# Antibody Fv variants against zebrafish SUMO1

The target was small ubiquitin-related modifier 1 (SUMO1) from Danio rerio.

Target sequence: MSDTETKPSSDGGEKKDGEYIKLKVIGQDNSEIHFKVKMTTHLKKLKESYSQRQGVPVNSLRFLFEGQRITDNLTPKELGMEDEDVIEVYQEQTGG

Starting Fv, with heavy (H:) and light (L:) chains each numbered sequentially: VH: EVQLVQSGAEVKKPGESLKISCKGSGYTYTHYRMGWVRQMPGKGLEWMGIIRLDTGRTRYSPSFQGQVTISADKSISTAYLQWSSLKASDTAMYYCARTTSGLIYGPHFLYWGQGTLVTVSS VL: QSVLTQPPSVSGAPGQRVTISCTGSSSYINPGTSVHWYQQLPGTAPKLLIYGNNNRPSGVPDRFSGSKSGTSASLAITGLQSEDEADYYCQSYEVISRLLVFGGGTKLTVL

This is the structural model for those sequences.
């Protein structure tokens, strides 16, 4: 889990390959958990860590970045993410 | 009720600076984004850029990058659009617009200010 | 210049149905993106008319509807009324580049 952390970060500005950025993960209850991730690391670990903290299966949740679903193999770099970007979490729709 | 109130109309000469404002009210959440949209006389809508009110981070349309400055003061829920040196071609209506609270469908503008007419002529 | 193409104008008589198209590249209009529509009545600010391809905000009558297929979106207006005379804009957002784009606009004339 060295590439994904839950600690708050006050780092600002743009980050590039190999550096960590802070992502804010916001649930439907407006709770906010922060993760530090590398720009090149798959977001699967972030999704799993968030789900574990919430006490629910990861497949019961959907993770969105600005309206785009975050699948397990996407990286912050591939999504064009920057420091302080927000991931919104919703309940997964049945049958979907 | 959410309202966006823009500063009043401006009449300027080429070369002058200008900063116009857009004050939001009726909401307490800081994850919104405020956009600026230009409409030249008789023309369509052009997205100029957008700012996250919580971080101050901006993204500009390529056509406006380096031409204007977008900023915000979170403490008073106000966004700004600023020119360092106006040109006659900057004559237009300028709208601010705020996104929905969630971005499940990506950024789009639910609330719009009334517009600020900027006239630049010698 | 707009990357979303709309016809410059459309017209119809009261009670008729009109459609307004919005076409873009697959970067802007695809199954994973949303197209939104705005109405701008003469002398007023734009107003959100359709969001997320086919959803109406509160207060928008059901004679306005939206759809998306392939790289094209469409706004349909049935039961055309004189107050529908306005400019209509489509809008999309490209996540990777963070670019929000409006279509060039369509002037609807009610005959």
């Amino acid at each position: 889990m060295s590439d994904t952390e839950t600690k708050p970060s006050s780092d600002g500005g743009e980050k590039k390959d190999g550096e960590y950025i802070k992502l804010k993960v916001i649930g439907q209850d407006n709770s906010e958990i922060h993760f530090k991730v590398k720009m090149t690391t798959h977001l699967k670990k972030l999704k799993e860590s968030y789900s574990q903290r919430q006490g629910v299966p990861v497949n019961s949740l959907r993770f969105l970045f600005e309206g785009q679903r975050i699948t397990d193999n996407l990286t912050p770099k591939e999504l064009g993410m920057e420091d302080e970007d927000v991931i919104e979490v919703y309940q997964e729709q049945t049958g979907g | 009720e959410v309202q966006l109130v823009q500063s009043g109309a401006e009449v300027k000469k080429p070369g002058e600076s200008l900063k116009i404002s857009c004050k939001g009210s009726g909401y307490t959440y800081t994850h919104y984004r405020m956009g600026w949209v230009r409409q030249m006389p008789g023309k369509g809508l052009e997205w100029m850029g957008i700012i996250r009110l919580d971080t101050g981070r901006t993204r500009y349309s390529p056509s406006f990058q380096g031409q204007v400055t977008i900023s915000a003061d979170k403490s008073i829920s106000t966004a700004y659009l600023q020119w360092s040196s106006l040109k006659a071609s900057d004559t237009a209506m300028y709208y601010c617009a705020r996104t929905t609270s969630g971005l499940i469908y990506g950024p789009h503008f639910l609330y719009w200010g009334q517009g600020t007419l900027v006239t630049v002529s010698s | 210049q707009s990357v979303l193409t709309q016809p410059p104008s459309v017209s119809g008589a009261p009670g008729q149905r009109v459609t307004i198209s919005c076409t873009g590249s697959s970067s802007y209009i695809n199954p994973g993106t949303s197209v939104h529509w705005y109405q701008q009545l003469p002398g007023t600010a734009p107003k959100l008319l359709i969001y997320g391809n086919n959803n109406r905000p509160s207060g928008v009558p059901d004679r306005f509807s939206g759809s998306k297929s392939g790289t094209s979106a469409s706004l349909a207006i049935t039961g055309l009324q004189s107050e529908d005379e306005a400019d209509y804009y489509c809008q999309s957002y490209e996540v990777i580049s963070r670019l929000l784009v409006f279509g060039g606009g369509t002037k609807l004339t009610v005959l």

All structures and effects on binding were computed by a structure prediction model, so they are plausible estimates rather than measurements.

## 1. Tyrosine in place of H:Ile104

With tyrosine in place of H:Ile104, in CDR-H3, the variant ranked higher than the start. Isoleucine had rested against the target's Leu64 and Tyr90. Tyrosine kept those contacts and also reached target Arg62, packing against it and forming a hydrogen bond, which probably explained the gain. Although H:Arg33 stopped packing against target Glu66, this became the running best.

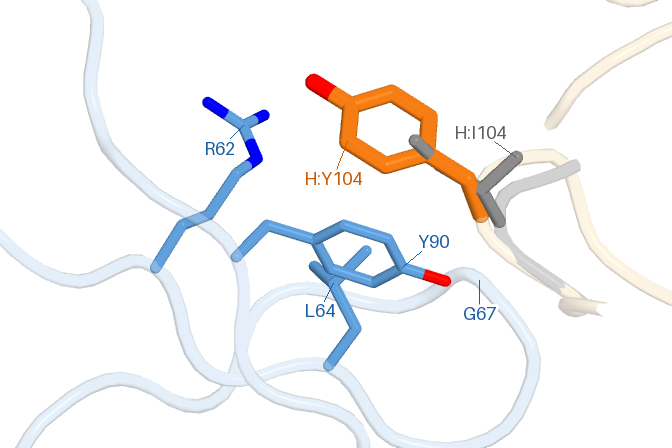
Tyrosine (orange) in place of H:Ile104 (gray), with target Arg62, Leu64, Gly67 and Tyr90 in blue. In every panel, a dashed line is a polar contact in that particular model; the text counts only contacts that most of the models share.

## 2. Lysine in place of L:Tyr93

Lysine in place of L:Tyr93, in CDR-L3, was predicted to be tolerated, leaving the running best unchanged. Tyrosine's hydrogen bond and packing with target Glu66 gave way to a salt bridge, apparently an even trade. Nearby, L:Arg98 took over the contact with target Phe65 from L:Val95.

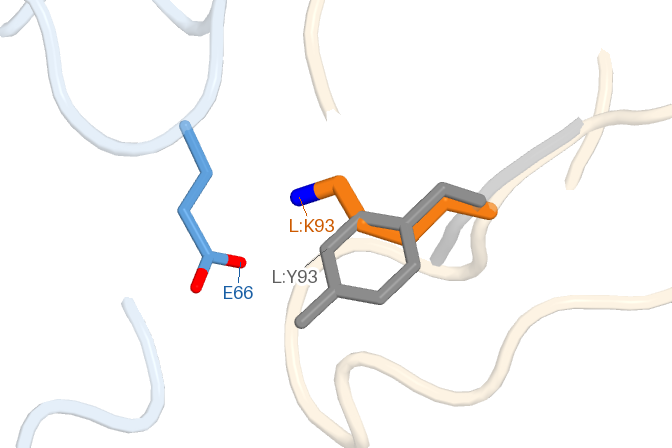
Lysine in place of L:Tyr93 beside target Glu66, with the old binder overlaid on the new pose.

## 3. Aspartate in place of L:Ile96

Aspartate in place of L:Ile96, in CDR-L3, came out far behind in the prediction. Isoleucine had only grazed target Glu78 and Leu79, yet the variant could not be placed reliably on the target. A negative charge may have been repelled by this acidic stretch.

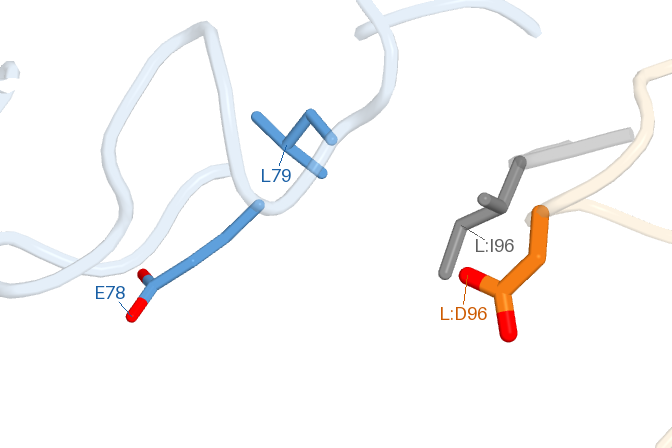
Aspartate in place of L:Ile96, overlaid on the earlier pose near target Glu78 and Leu79.

## 4. Phenylalanine in place of L:Arg98

Phenylalanine in place of L:Arg98, also in CDR-L3, was predicted to be severely damaging. Arginine had formed salt bridges with target Glu66 and Asp85 and a hydrogen bond to the Gly80 backbone. A nonpolar ring can supply none of these, which was probably why no convincing complex emerged.

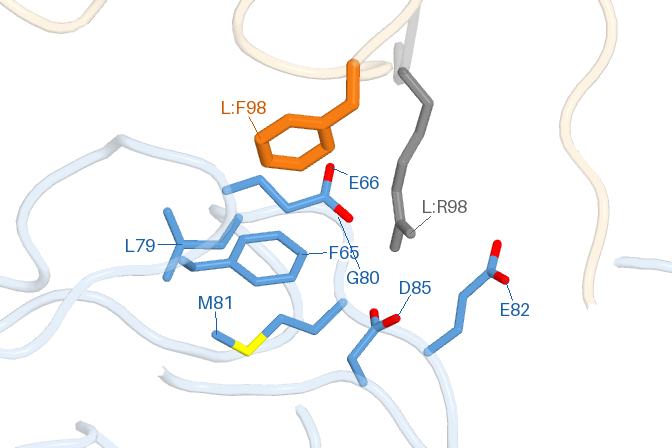
Phenylalanine in place of L:Arg98, overlaid on the earlier pose near target Phe65, Glu66, Gly80 and Asp85.

## 5. Asparagine in place of L:Arg98

The variant with asparagine in place of L:Arg98 ranked far lower than the running best. Its position on the target was uncertain. Asparagine can donate hydrogen bonds, but it is short and uncharged, so polarity alone seemed insufficient to bridge target Glu66 and Asp85.

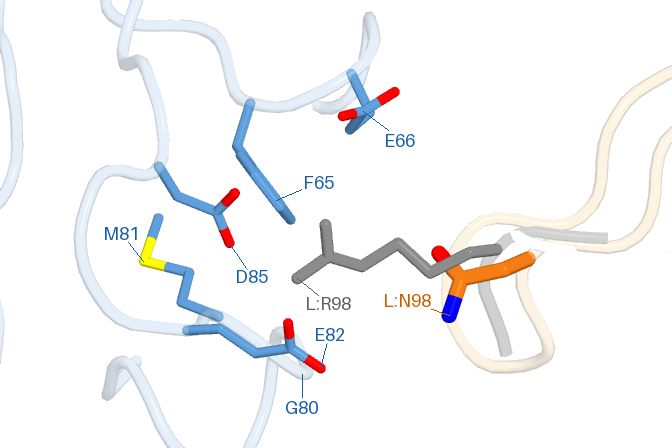
Asparagine in place of L:Arg98, with target Phe65, Glu66, Gly80 and Asp85.

## 6. Glycine in place of H:Leu103

In CDR-H3, glycine in place of H:Leu103 was predicted to destabilize the complex greatly. Leucine had lain against target Glu66, while its backbone hydrogen-bonded to Glu88 and to the Gly67 backbone. The variant had no dependable binding mode. Losing the side chain presumably removed packing and loosened the loop that presented those bonds.

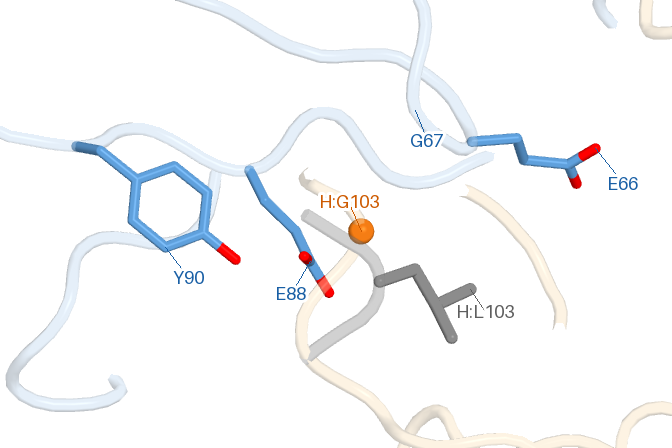
Glycine in place of H:Leu103, with target Glu66, Gly67, Glu88 and Tyr90.

## 7. Tyrosine in place of H:Arg33

Tyrosine in place of H:Arg33, in CDR-H1, came out ahead in the prediction and was carried forward. A salt bridge with target Glu66 became a hydrogen bond plus packing, and L:Val95 gained contact with target Gln68. Because L:Arg98 already paired with Glu66, a ring against that glutamate may have been worth more than another positive charge.

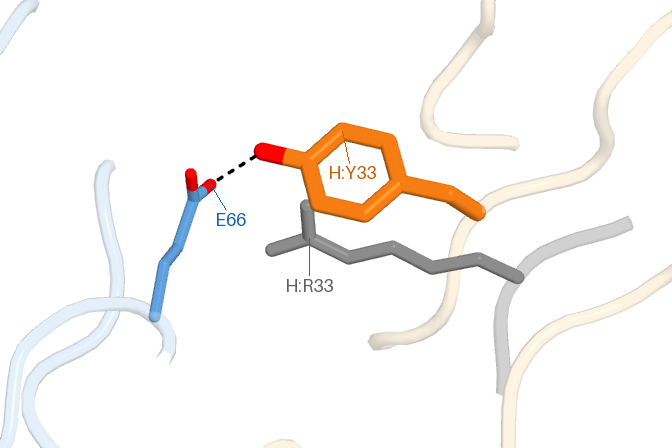
Tyrosine in place of H:Arg33, beside target Glu66.

## 8. Valine in place of L:Arg98

Valine in place of L:Arg98 was expected to hurt badly. In the running best, arginine leaned on target Phe65 as well as bonding to Glu66, Asp85 and Gly80. With valine, no trustworthy arrangement was predicted. Aromatic, polar and small aliphatic replacements had now all fallen far behind, suggesting a need for arginine's reach and charge.

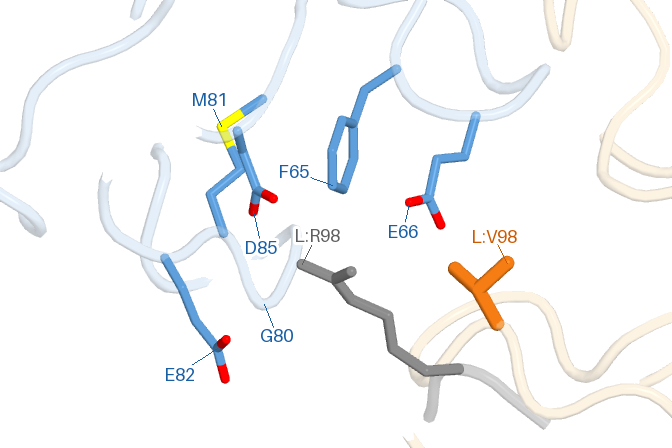
Valine in place of L:Arg98, overlaid on the earlier pose near target Phe65, Glu66, Gly80 and Asp85.

## 9. Valine in place of H:Tyr104

With valine in place of H:Tyr104, the design ranked lower. Valine still touched target Leu64 and Tyr90 but, like the original isoleucine, missed Arg62, supporting the idea that this contact mattered. H:Thr55 also lost its packing against target Glu84. Tyrosine was retained.

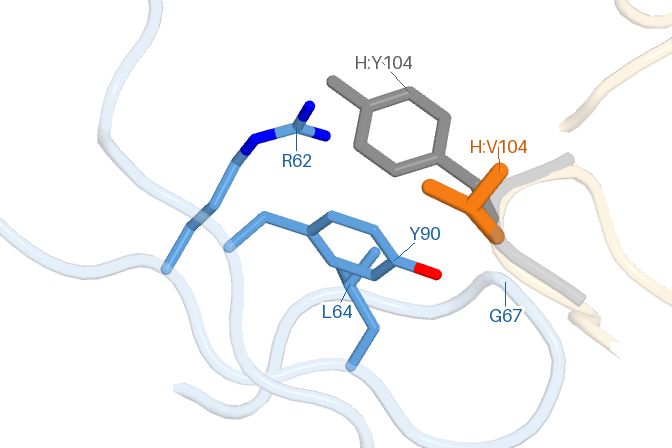
Valine in place of H:Tyr104, with target Arg62, Leu64, Gly67 and Tyr90.

## 10. Lysine in place of H:Arg57

Lysine in place of H:Arg57, in CDR-H2, ranked about level and was not kept. It preserved the hydrogen bond to the target's Asp83 backbone but gave up the salt bridge and packing with Glu82, settling against Glu84 instead. H:Arg52 lost its salt bridge to target Asp85, and H:Thr55 its contact with Glu84. This arginine-rich loop may have had charge pairs to spare.

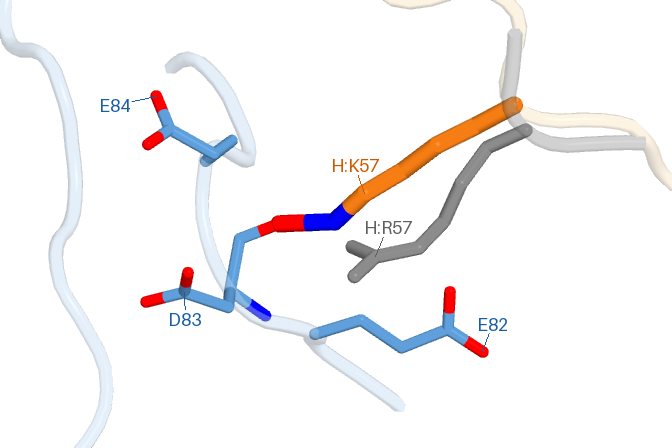
Lysine in place of H:Arg57, with target Glu82, Asp83 and Glu84.

## 11. Isoleucine in place of H:Leu103

Isoleucine in place of H:Leu103 came out far behind in the prediction. It kept the packing against target Glu66 and the backbone hydrogen bonds to Gly67 and Glu88. Only the contact between H:Thr55 and target Glu84 disappeared, a loss tolerated in the previous variant, so the contacts did not explain the drop.

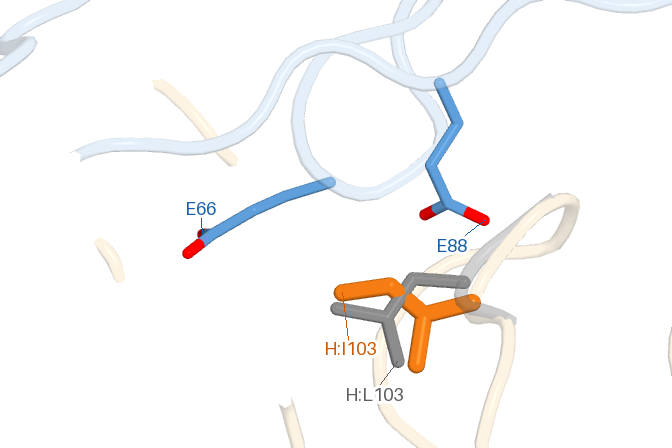
Isoleucine in place of H:Leu103, with target Glu66 and Glu88.

## 12. Methionine in place of H:His31

In CDR-H1, methionine in place of H:His31 was predicted to be neutral, and the running best stood. Packing shifted from target Ile26 to Val86, while H:Thr55 came away from target Glu84. One hydrophobic partner on the target's strands seemed about as useful as the other.

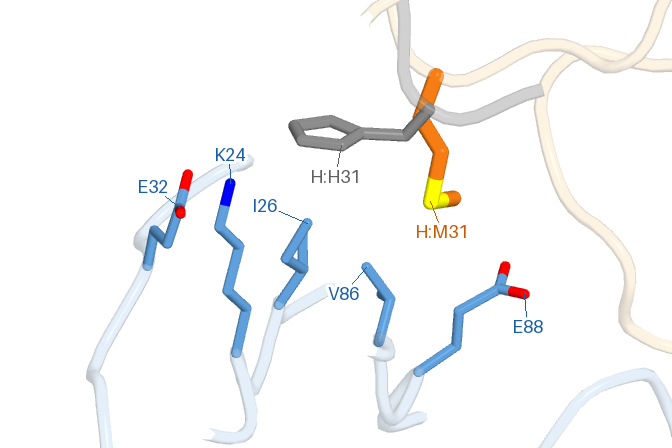
Methionine in place of H:His31, with target Ile26, Glu32 and Val86.

## 13. Arginine in place of H:Gly102

Arginine in place of H:Gly102, in CDR-H3, was predicted to be advantageous and joined the running best. Glycine had scarcely reached target Glu88 and Tyr90. Arginine formed a salt bridge with Glu88 and hydrogen bonds to the target's Asn30, Tyr90 and Gly27 backbone. Its long side chain apparently engaged an underused polar patch.

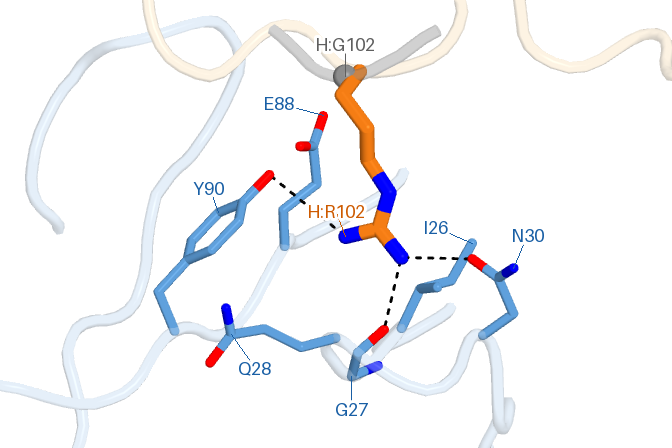
Arginine in place of H:Gly102, with target Gly27, Asn30, Glu88 and Tyr90.

## 14. Glycine in place of L:Asn30

Glycine in place of L:Asn30, in CDR-L1, left the ranking essentially unchanged and was not adopted. Neither residue made a persistent contact with the target, so there was probably little to gain or lose.

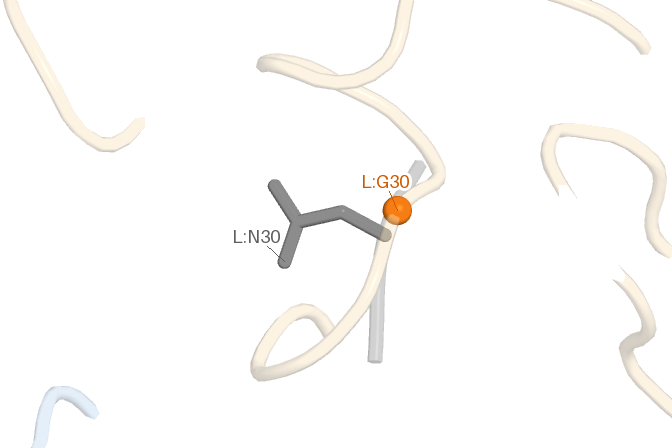
Glycine in place of L:Asn30, with no target residue close enough to be drawn.

## 15. Alanine in place of H:Gly106

Alanine in place of H:Gly106, in CDR-H3, was predicted to be highly damaging. Glycine had only brushed target Glu66 and Gly67, but the variant could not be positioned with confidence. Those faint contacts offered little explanation. The loop may have lacked room for a methyl group or needed backbone angles that favor glycine.

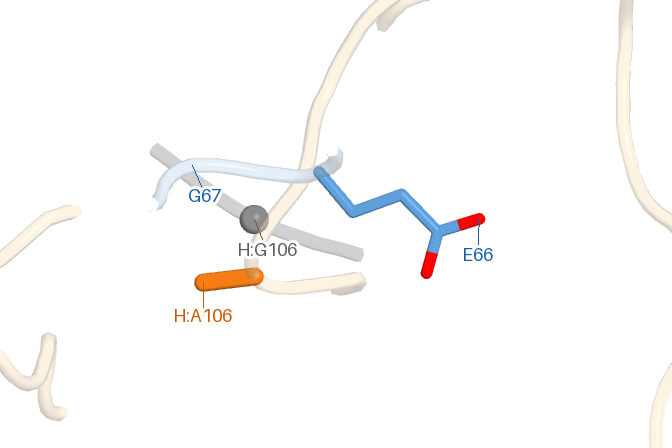
Alanine in place of H:Gly106, overlaid on the earlier pose near target Glu66 and Gly67.

## 16. Isoleucine in place of H:Pro107

At the next CDR-H3 position, isoleucine in place of H:Pro107 came out about even and was not carried forward. Both residues made only glancing contact with target Glu66. H:Arg59 switched its salt bridge from target Glu82 to Glu66, and L:Arg98 lost its bridge to Asp85, suggesting that the charged network could rearrange at little cost.

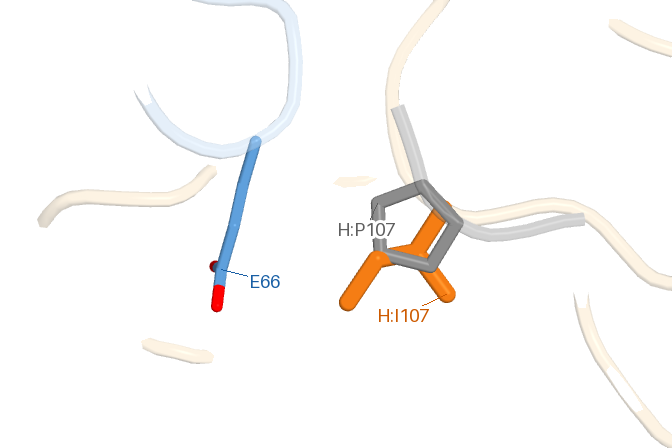
Isoleucine in place of H:Pro107, near target Glu66.

## 17. Glutamate in place of H:Tyr104

Glutamate in place of H:Tyr104 was predicted to be tolerated, without displacing the running best. It kept the packing against target Leu64 and Tyr90 and exchanged the hydrogen bond to Arg62 for a salt bridge, while H:Arg102 lost its bridge to target Glu88. Taken with isoleucine and valine, this suggested that engaging Arg62 mattered more than having a ring.

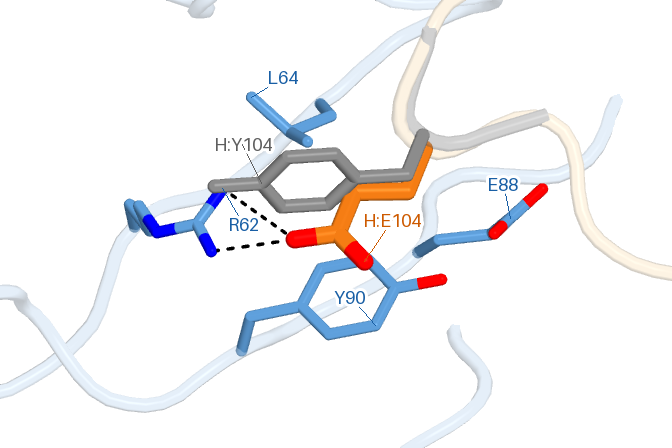
Glutamate in place of H:Tyr104, with target Arg62, Leu64, Glu88 and Tyr90.

## The final design

The best design carried tyrosine in place of H:Ile104, tyrosine in place of H:Arg33 and arginine in place of H:Gly102. It ranked far higher than the start, and its interface was predicted with confidence.

Final sequence: VH: EVQLVQSGAEVKKPGESLKISCKGSGYTYTHYYMGWVRQMPGKGLEWMGIIRLDTGRTRYSPSFQGQVTISADKSISTAYLQWSSLKASDTAMYYCARTTSRLYYGPHFLYWGQGTLVTVSS VL: QSVLTQPPSVSGAPGQRVTISCTGSSSYINPGTSVHWYQQLPGTAPKLLIYGNNNRPSGVPDRFSGSKSGTSASLAITGLQSEDEADYYCQSYEVISRLLVFGGGTKLTVL

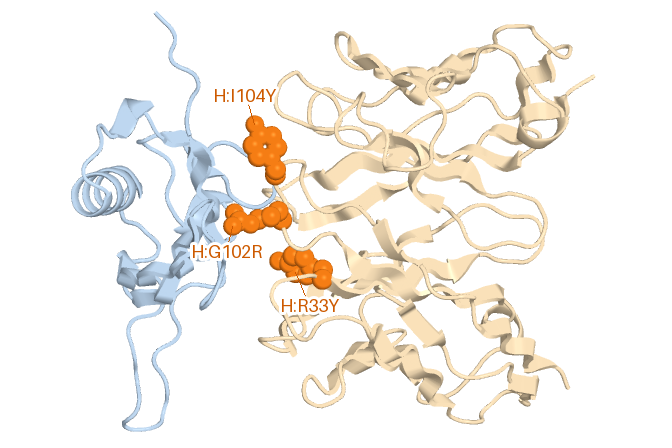
The whole final complex, with the target pale blue, the binder pale orange and side chains that differ from the start as orange spheres.

## What this target wants from a binder

The predictions favored a binder that surrounded target Glu66. L:Arg98 supplied a long, positive side chain, H:Tyr33 and L:Tyr93 added hydrogen bonds and packing, and lysine served about equally at L:93. In CDR-H2, H:Arg52, H:Arg57 and H:Arg59 met the target's acidic loop from Glu82 to Asp85, with lysine tolerated at H:57.

In CDR-H3, the predictions favored arginine at H:102 for the polar patch around target Glu88, leucine at H:103 and glycine at H:106. H:104 did best with a side chain that both covered target Leu64 and Tyr90 and bonded to Arg62, as tyrosine and glutamate did.

The predictions argued against uncharged replacements for L:Arg98, an acid at L:96 and purely aliphatic side chains at H:104. They also disfavored seemingly mild changes at H:Leu103 and H:Gly106, where even isoleucine and alanine, respectively, ranked far lower.